The target is a uracil-DNA glycosylase-like domain-containing protein from Sphingobacteriaceae.

Here is its sequence: MPVILHKFRDHKVSAQTEILMLGTFNPDVEDGPDFFHGRQRNFLWHLLPICWGLESLKEAPLADKQAFMAEYKVDFADIIHSLDIPEGEDGNVDDAFEDSHVHEWKDIIALIDTLPNLKAVYFTRKTFNGITNMRGQVVAIAKHCQQKGIRMCKVETPAKFFSEEKQKQWIDTIVLQKTCLRP

And here is our starting minibinder, 94 residues long: GLSKKEKKELAKVASVLIPYVSKILRRYRAFKYPQNKILSSDGGGPSPYEKKLTAGMSEKAKKKVRAIFLKIAEILEYIEWFLEELHEALLNLQ

The predicted pose of the binder on its target:
């Protein structure tokens, strides 16, 4: 069965990172985005800068997103490194398919251990309906974070659609650091 | 907060409702996933169906059709998200 790798597998998380945003996967396909959460129906680059009262970066060049990441010490990783994709599939699969076809998980725990300034980890999904294997990975990551004194919360998915309710939950969780949804 | 008695009563209601919501979610996904291939590519560009439908239109008209297809896709995703949230909320009452 063919294996599709993560498009941003060579991305190095900055050692200065204080906030790590965790997604699920970005397949290495020709029409994929230029960076994490860069698809048209993904609103992370709207939600995240607005948490600090900045303008949306959704339509901004990659360089502006990278400048934001450096200033606010935010970086990205996904929990899946590669998938097994049946021949004839174009990599356009949903989360349930991804959950059952993981070839290799990314070792997020090892990554966290390399980040001396890490204060918080946010998983970009609240529910695990039909994605039991991803739930297991995220629970293990959260347990590790708890042992190291790192804040670990879930935030509303930035994917699919935007809402003011999502924006409020992101602000409350990331900036105001209210009691949050734990994995 | 809720009393122990109220929590037990809500757990019984949740147990009755969970199979209904689970079935609705499964059936909705079976409807939705083929529609996603018609409405857009996962890379954000128009699907082969949309390209064929809009062939020969002005760029202005193509942009309007693109926006409509994206909005319909967004609505379908919102409905699935709502069903997932409802299912999770019921599970948490058990």

Every structure and binding outcome that follows is a computational prediction, and none comes from an assay.

## Variant 1: E77->D

Introduce E77->D in the binder's third helix, and what you get is an improvement in predicted binding. The starting design cannot be placed on the target with confidence, so we have no earlier contacts to compare. With aspartate, a pose emerges in which D77 forms a salt bridge with the target's R41 and rests against its K160. Both side chains are acidic, so perhaps the shorter one simply positions its charge better in this basic patch. This becomes the running best, and we carry D77 forward.

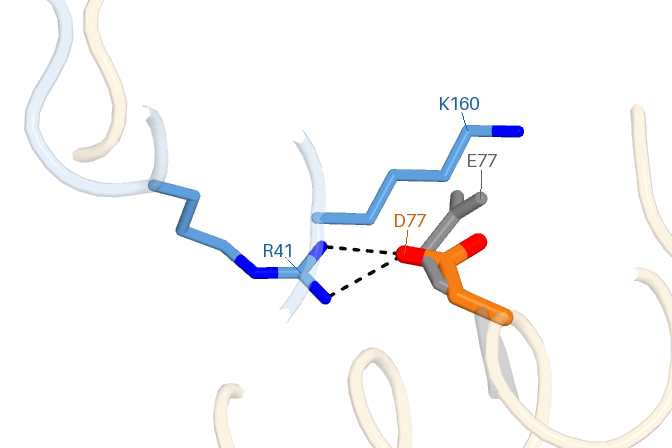
Here is E77->D, with the old side chain in gray, the new one in orange, and target residues R41 and K160 in blue. Throughout, dashed lines are the polar contacts of just the one model drawn; the text counts only contacts that most of the models share.

## Variant 2: E84->D

We score E84->D, further along helix 3, and the computed verdict is inconsequential. The glutamate pairs with the target's R125 and leans on its T127. Aspartate keeps the T127 contact but trades the salt bridge for a hydrogen bond to target N129. A shorter acid seems acceptable here, but with no gain, we keep E84.

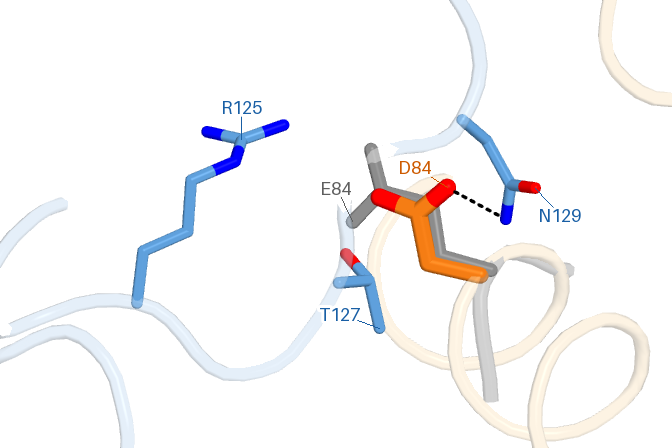
We see E84->D beside target residues R125, T127 and N129.

## Variant 3: E84->S

Introducing E84->S is expected to lower binding to the target. Serine gives up the salt bridge to target R125 and hydrogen-bonds to T127 and N129 instead. Elsewhere, binder S41 picks up target D31, and binder L70 and A73 engage target R41, yet the variant still falls behind. Since aspartate is tolerated without the bridge, the likely cost is the missing negative charge.

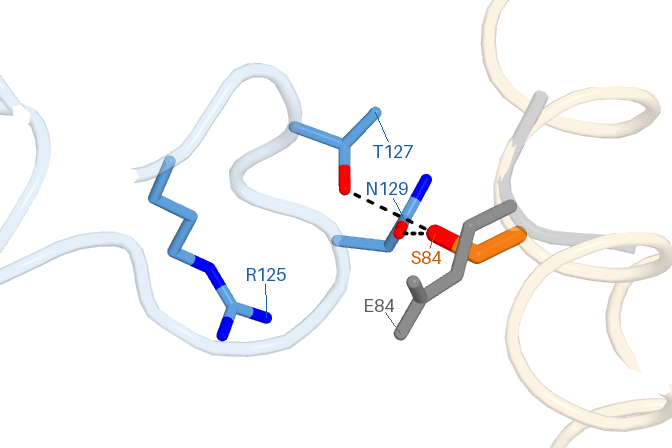
This view shows E84->S with the target's R125, T127 and N129.

## Variant 4: E85->P

What is modeled here is E85->P, and it appears to impair binding. In helix 3, E85 has mixed surroundings: it forms a salt bridge with target K126 but lies near the similarly charged target E156. With proline, the binder no longer has a reliable placement. Proline lacks the backbone hydrogen that a helix depends on, so it may distort this stretch.

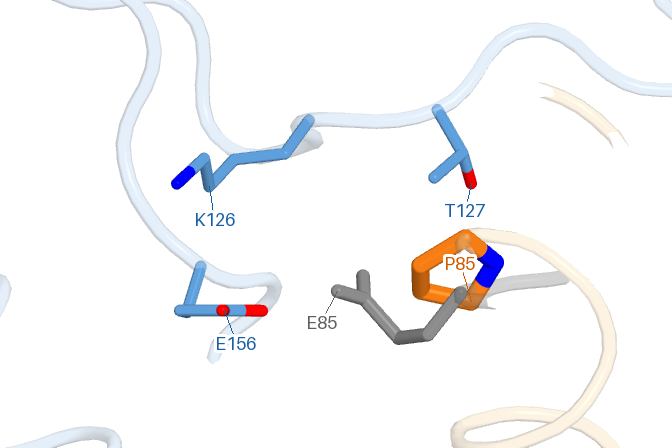
Target residues K126, T127 and E156 are drawn around E85->P.

## Variant 5: A73->W

Introduce A73->W, earlier in helix 3, and you get a decline in predicted binding. The alanine only grazes the target's R41, and with tryptophan we lose any convincing pose. A plausible reading is that the large ring crowds R41, the very arginine that pairs with binder D77.

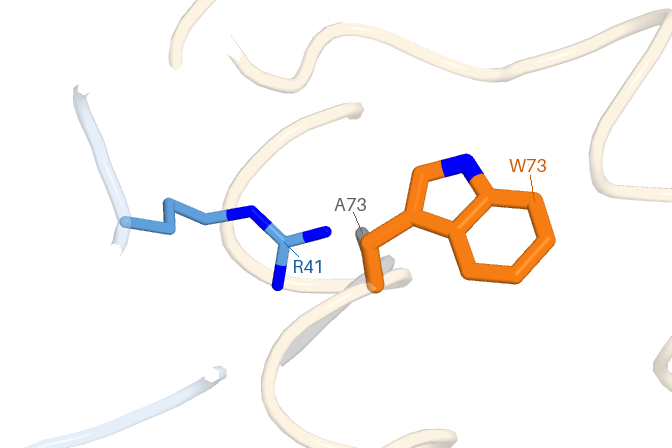
Here we have A73->W next to target R41.

## Variant 6: E84->Q

Score the E84->Q variant, and the predicted verdict is detrimental. Glutamine is about the size of glutamate but neutral. It loses the salt bridge to target R125 and only brushes T127. The binder's L25 and E88 also lose their packing against target N129 and T127, respectively. Matching the shape is apparently not enough, which again points to charge.

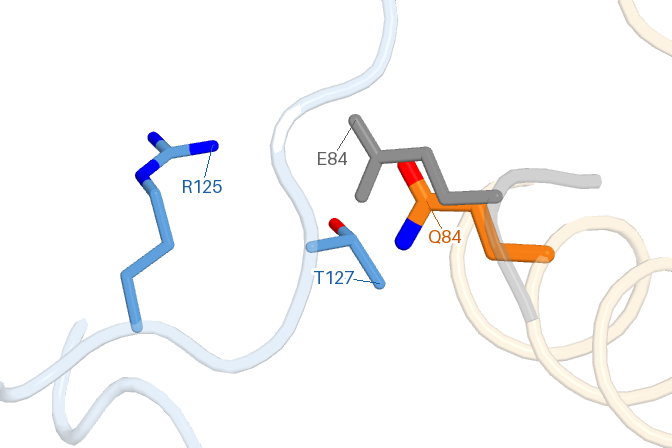
The mutation E84->Q appears with target residues R125 and T127.

## Variant 7: Y33->I

Introducing Y33->I in the binder's first helix is predicted to leave binding intact. The tyrosine makes only glancing contact with the target's E89 and D94, and isoleucine makes no lasting contact at all. There seems to be little to lose in this pose. The running best keeps Y33.

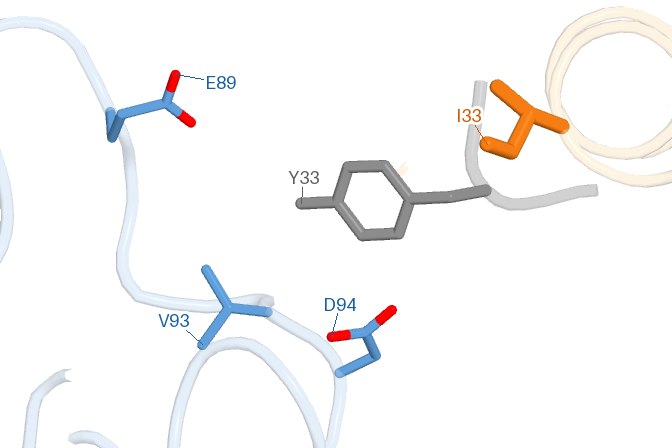
We look at Y33->I alongside the target's E89, V93 and D94.

## Variant 8: Y78->L

This time we model Y78->L in helix 3, and binding appears unaffected. Leucine lies against the target's F161 just as tyrosine does, suggesting that this contact needs no aromatic partner. Binder K37 gains a salt bridge with target D90, and binder L70 meets target R41, but there is no net benefit, so Y78 stays.

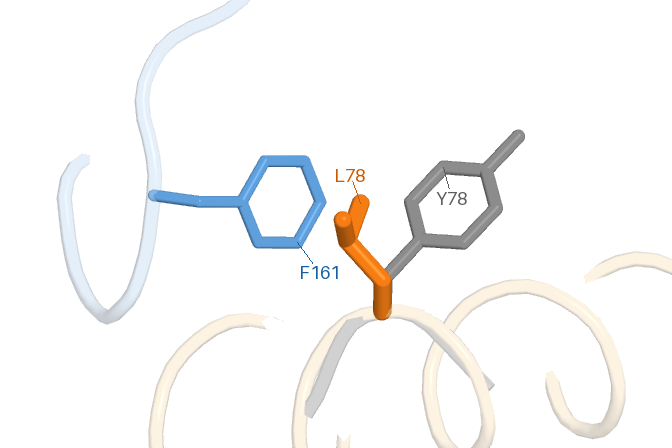
This close-up shows Y78->L and target F161.

## Variant 9: E84->Y

Put in E84->Y, and what you get is a drop in computed binding. Where glutamate engages the target's R125 and T127, tyrosine leaves us without a trustworthy pose to inspect. It removes the charge, as serine and glutamine do, and its bulk may add to the trouble.

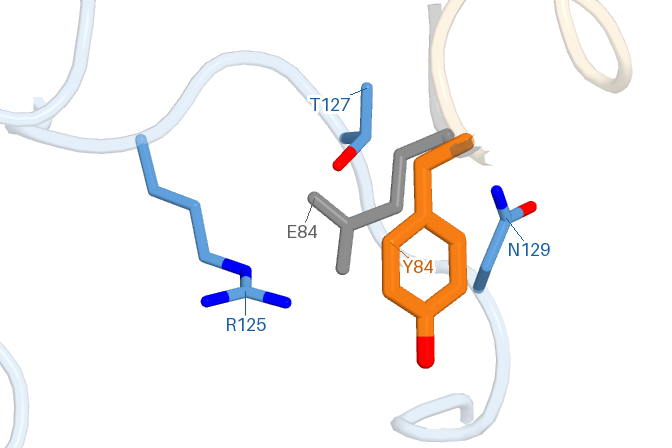
Here E84->Y is drawn with target residues R125, T127 and N129.

## Variant 10: A73->S

We score A73->S, and the verdict is no real change in predicted binding. Serine, like alanine, just skims the target's R41. Set that beside tryptophan, and size looks more important than polarity at this position. We stay with alanine.

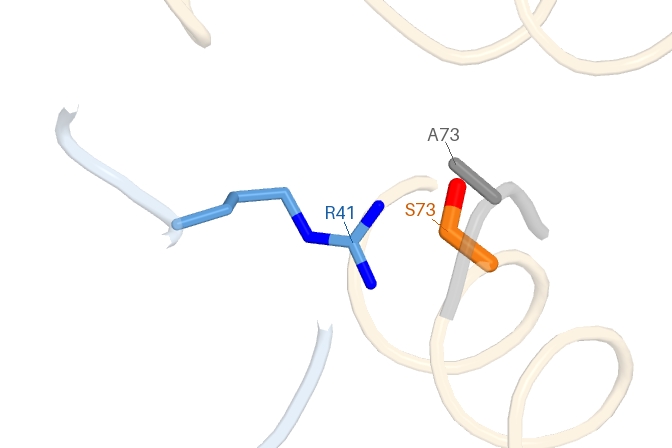
The target's R41 is shown beside A73->S.

## Variant 11: E80->L

Introducing E80->L is predicted to weaken binding. From the middle of helix 3, E80 forms a salt bridge with the target's K160. Leucine has no charge to offer that lysine, and the variant has no dependable pose. We can infer that an acid suits this spot better than a hydrophobic group.

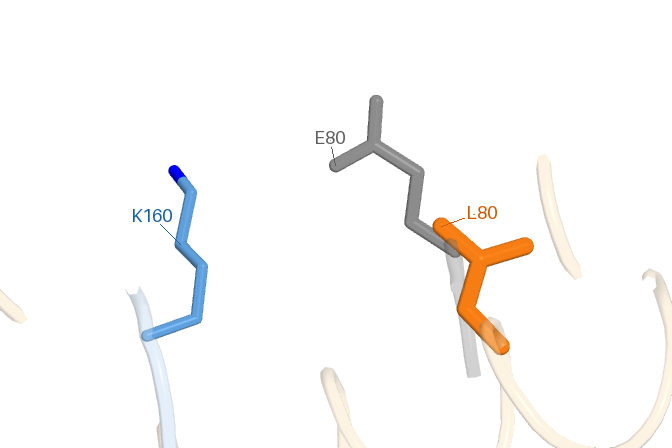
Here we see E80->L with target K160.

## Variant 12: E80->R

What is modeled in this case is E80->R, and it appears to impair binding to the target. The acid that pairs with target K160 becomes a base, and again the binder cannot be placed reliably. Repulsion may contribute, although leucine suggests that losing the acid is damaging enough.

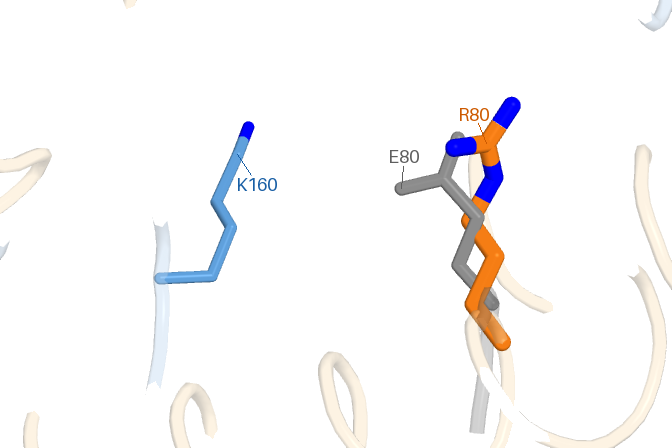
This is E80->R, drawn with the target's K160.

## Variant 13: Y33->L

Introduce Y33->L, and you get no real shift in predicted binding. The tyrosine's light touch on target E89 and D94 disappears, and leucine finds no consistent partner. That agrees with isoleucine: the ring seems to contribute little in this pose. The running best is unchanged.

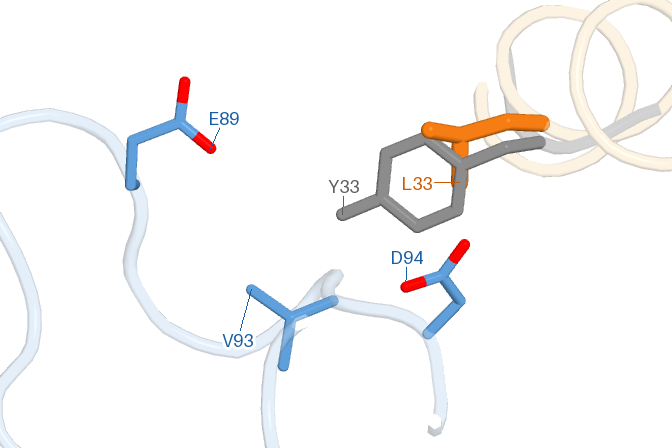
Target residues E89, V93 and D94 accompany Y33->L.

## Variant 14: R29->T

Score R29->T, in helix 1, and the computed effect is negligible. The arginine hydrogen-bonds to both the backbone and the side chain of target N129, but it also sits near the positive target R125. Threonine hardly reaches N129. Meanwhile, binder H87 loses its hydrogen bond to N129, and binder E84 gains one to target T127. Lost bonds and relieved repulsion may roughly cancel. We keep R29.

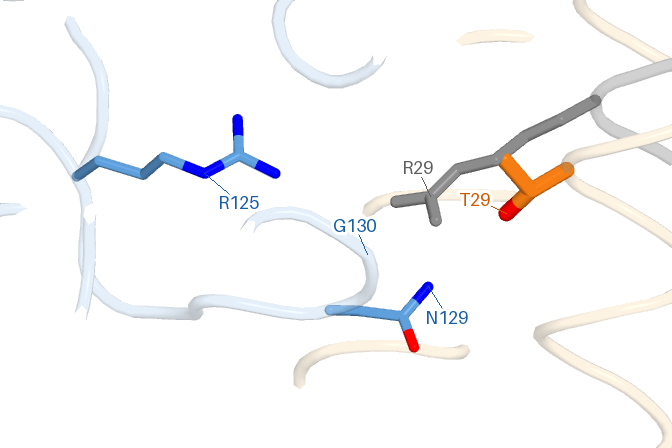
We see R29->T with the target's R125, N129 and G130.

## Variant 15: E85->K

Introducing E85->K is expected to raise binding to the target. Recall that the glutamate pairs with target K126 while sitting close to the acidic E156. Lysine gives up that pairing, lies along E156, and forms salt bridges with the target's E156 and E165. Binder W81 also settles against target K166, and binder E84 hydrogen-bonds to target T127. On balance, this position seems to face an acidic patch. The variant becomes the running best, carrying D77 and K85.

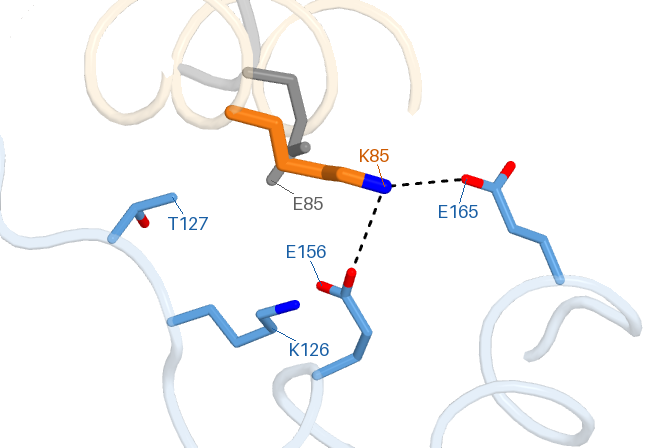
Here is E85->K among target residues K126, T127, E156 and E165.

## Variant 16: D42->M

Now we model D42->M, in a binder loop, and it appears to enhance binding greatly. The aspartate holds a negative charge close to the target's D90. Methionine instead nestles against target I4, P27, V29 and D90, and makes backbone hydrogen bonds with R39 and D90. It probably helps both by removing repulsion and by covering a largely hydrophobic patch.

Notice that the pose shifts, too. Binder S22 gains a hydrogen bond to target N129, while binder K32 and N36 reach target D94 through a salt bridge and a hydrogen bond, respectively. In exchange, binder E84 loses its hydrogen bond to target T127, and binder K85 and E88 lose salt bridges with target E165 and R135. We carry M42 forward in the new running best.

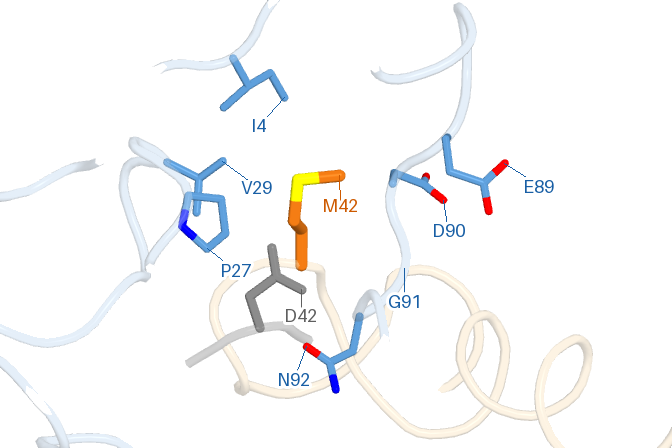
For D42->M, the old binder is laid onto the new pose, with target residues I4, P27, V29, E89, D90, G91 and N92.

## Variant 17: Y78->Q

Introduce Y78->Q, and what you get is about the same predicted binding. Glutamine rests on target F161, as tyrosine and leucine do, so even a polar side chain seems able to supply this contact. Binder E80 loses its salt bridge with target K160 at no evident cost, which suggests that its charge may matter more than that exact pairing. Y78 stays.

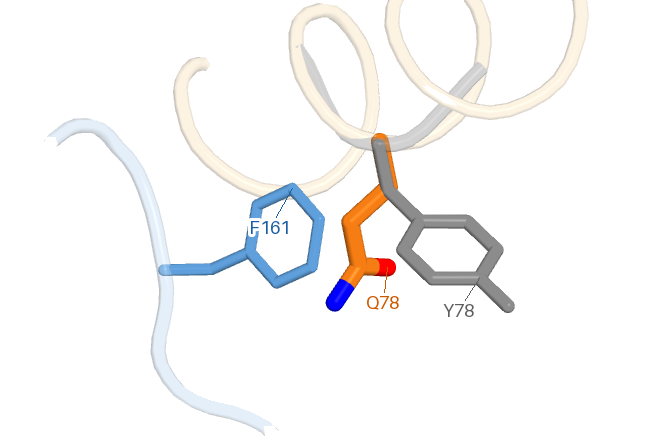
This view shows Y78->Q next to the target's F161.

## What this target wants from a binder

The overall best is variant 16, which combines E77->D, E85->K and D42->M. It has a confidently modeled interface and is predicted to bind far better than the starting design.

Its sequence is: GLSKKEKKELAKVASVLIPYVSKILRRYRAFKYPQNKILSSMGGGPSPYEKKLTAGMSEKAKKKVRAIFLKIAEILDYIEWFLEKLHEALLNLQ

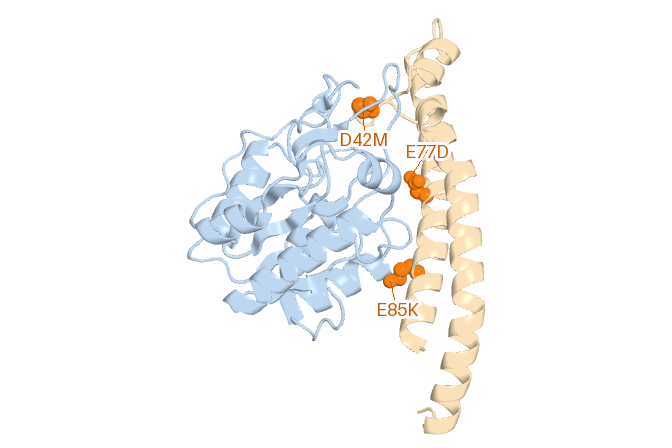
Here is the whole final complex, with the target in pale blue, the binder in pale orange, and the side chains that differ from the start as orange spheres.

So what do the predictions favor? Along binder helix 3, they favor charges matched to the local surface: aspartate at 77 for target R41, an acid at 80 near target K160, an acid of either length at 84 near target R125, and lysine at 85 for target E156. In the loop, they strongly favor methionine over aspartate at 42, against the target's I4, P27 and V29.

Other contacts surround these. Binder W81 lies against target F161 and K166, binder S40 and S41 pair backbones with target N92, and helix 1 meets target D94, A96 and N129, though most of these binder positions are never varied. Positions 29, 33 and 78 tolerate the substitutions tried, with the caution that 29 and 33 are varied only before the pose shifts.

Finally, the predictions favor keeping binder position 73 small, and avoiding proline at 85, neutral residues at 80 or 84, a positive charge at 80, and an acid at 42 beside the target's D90.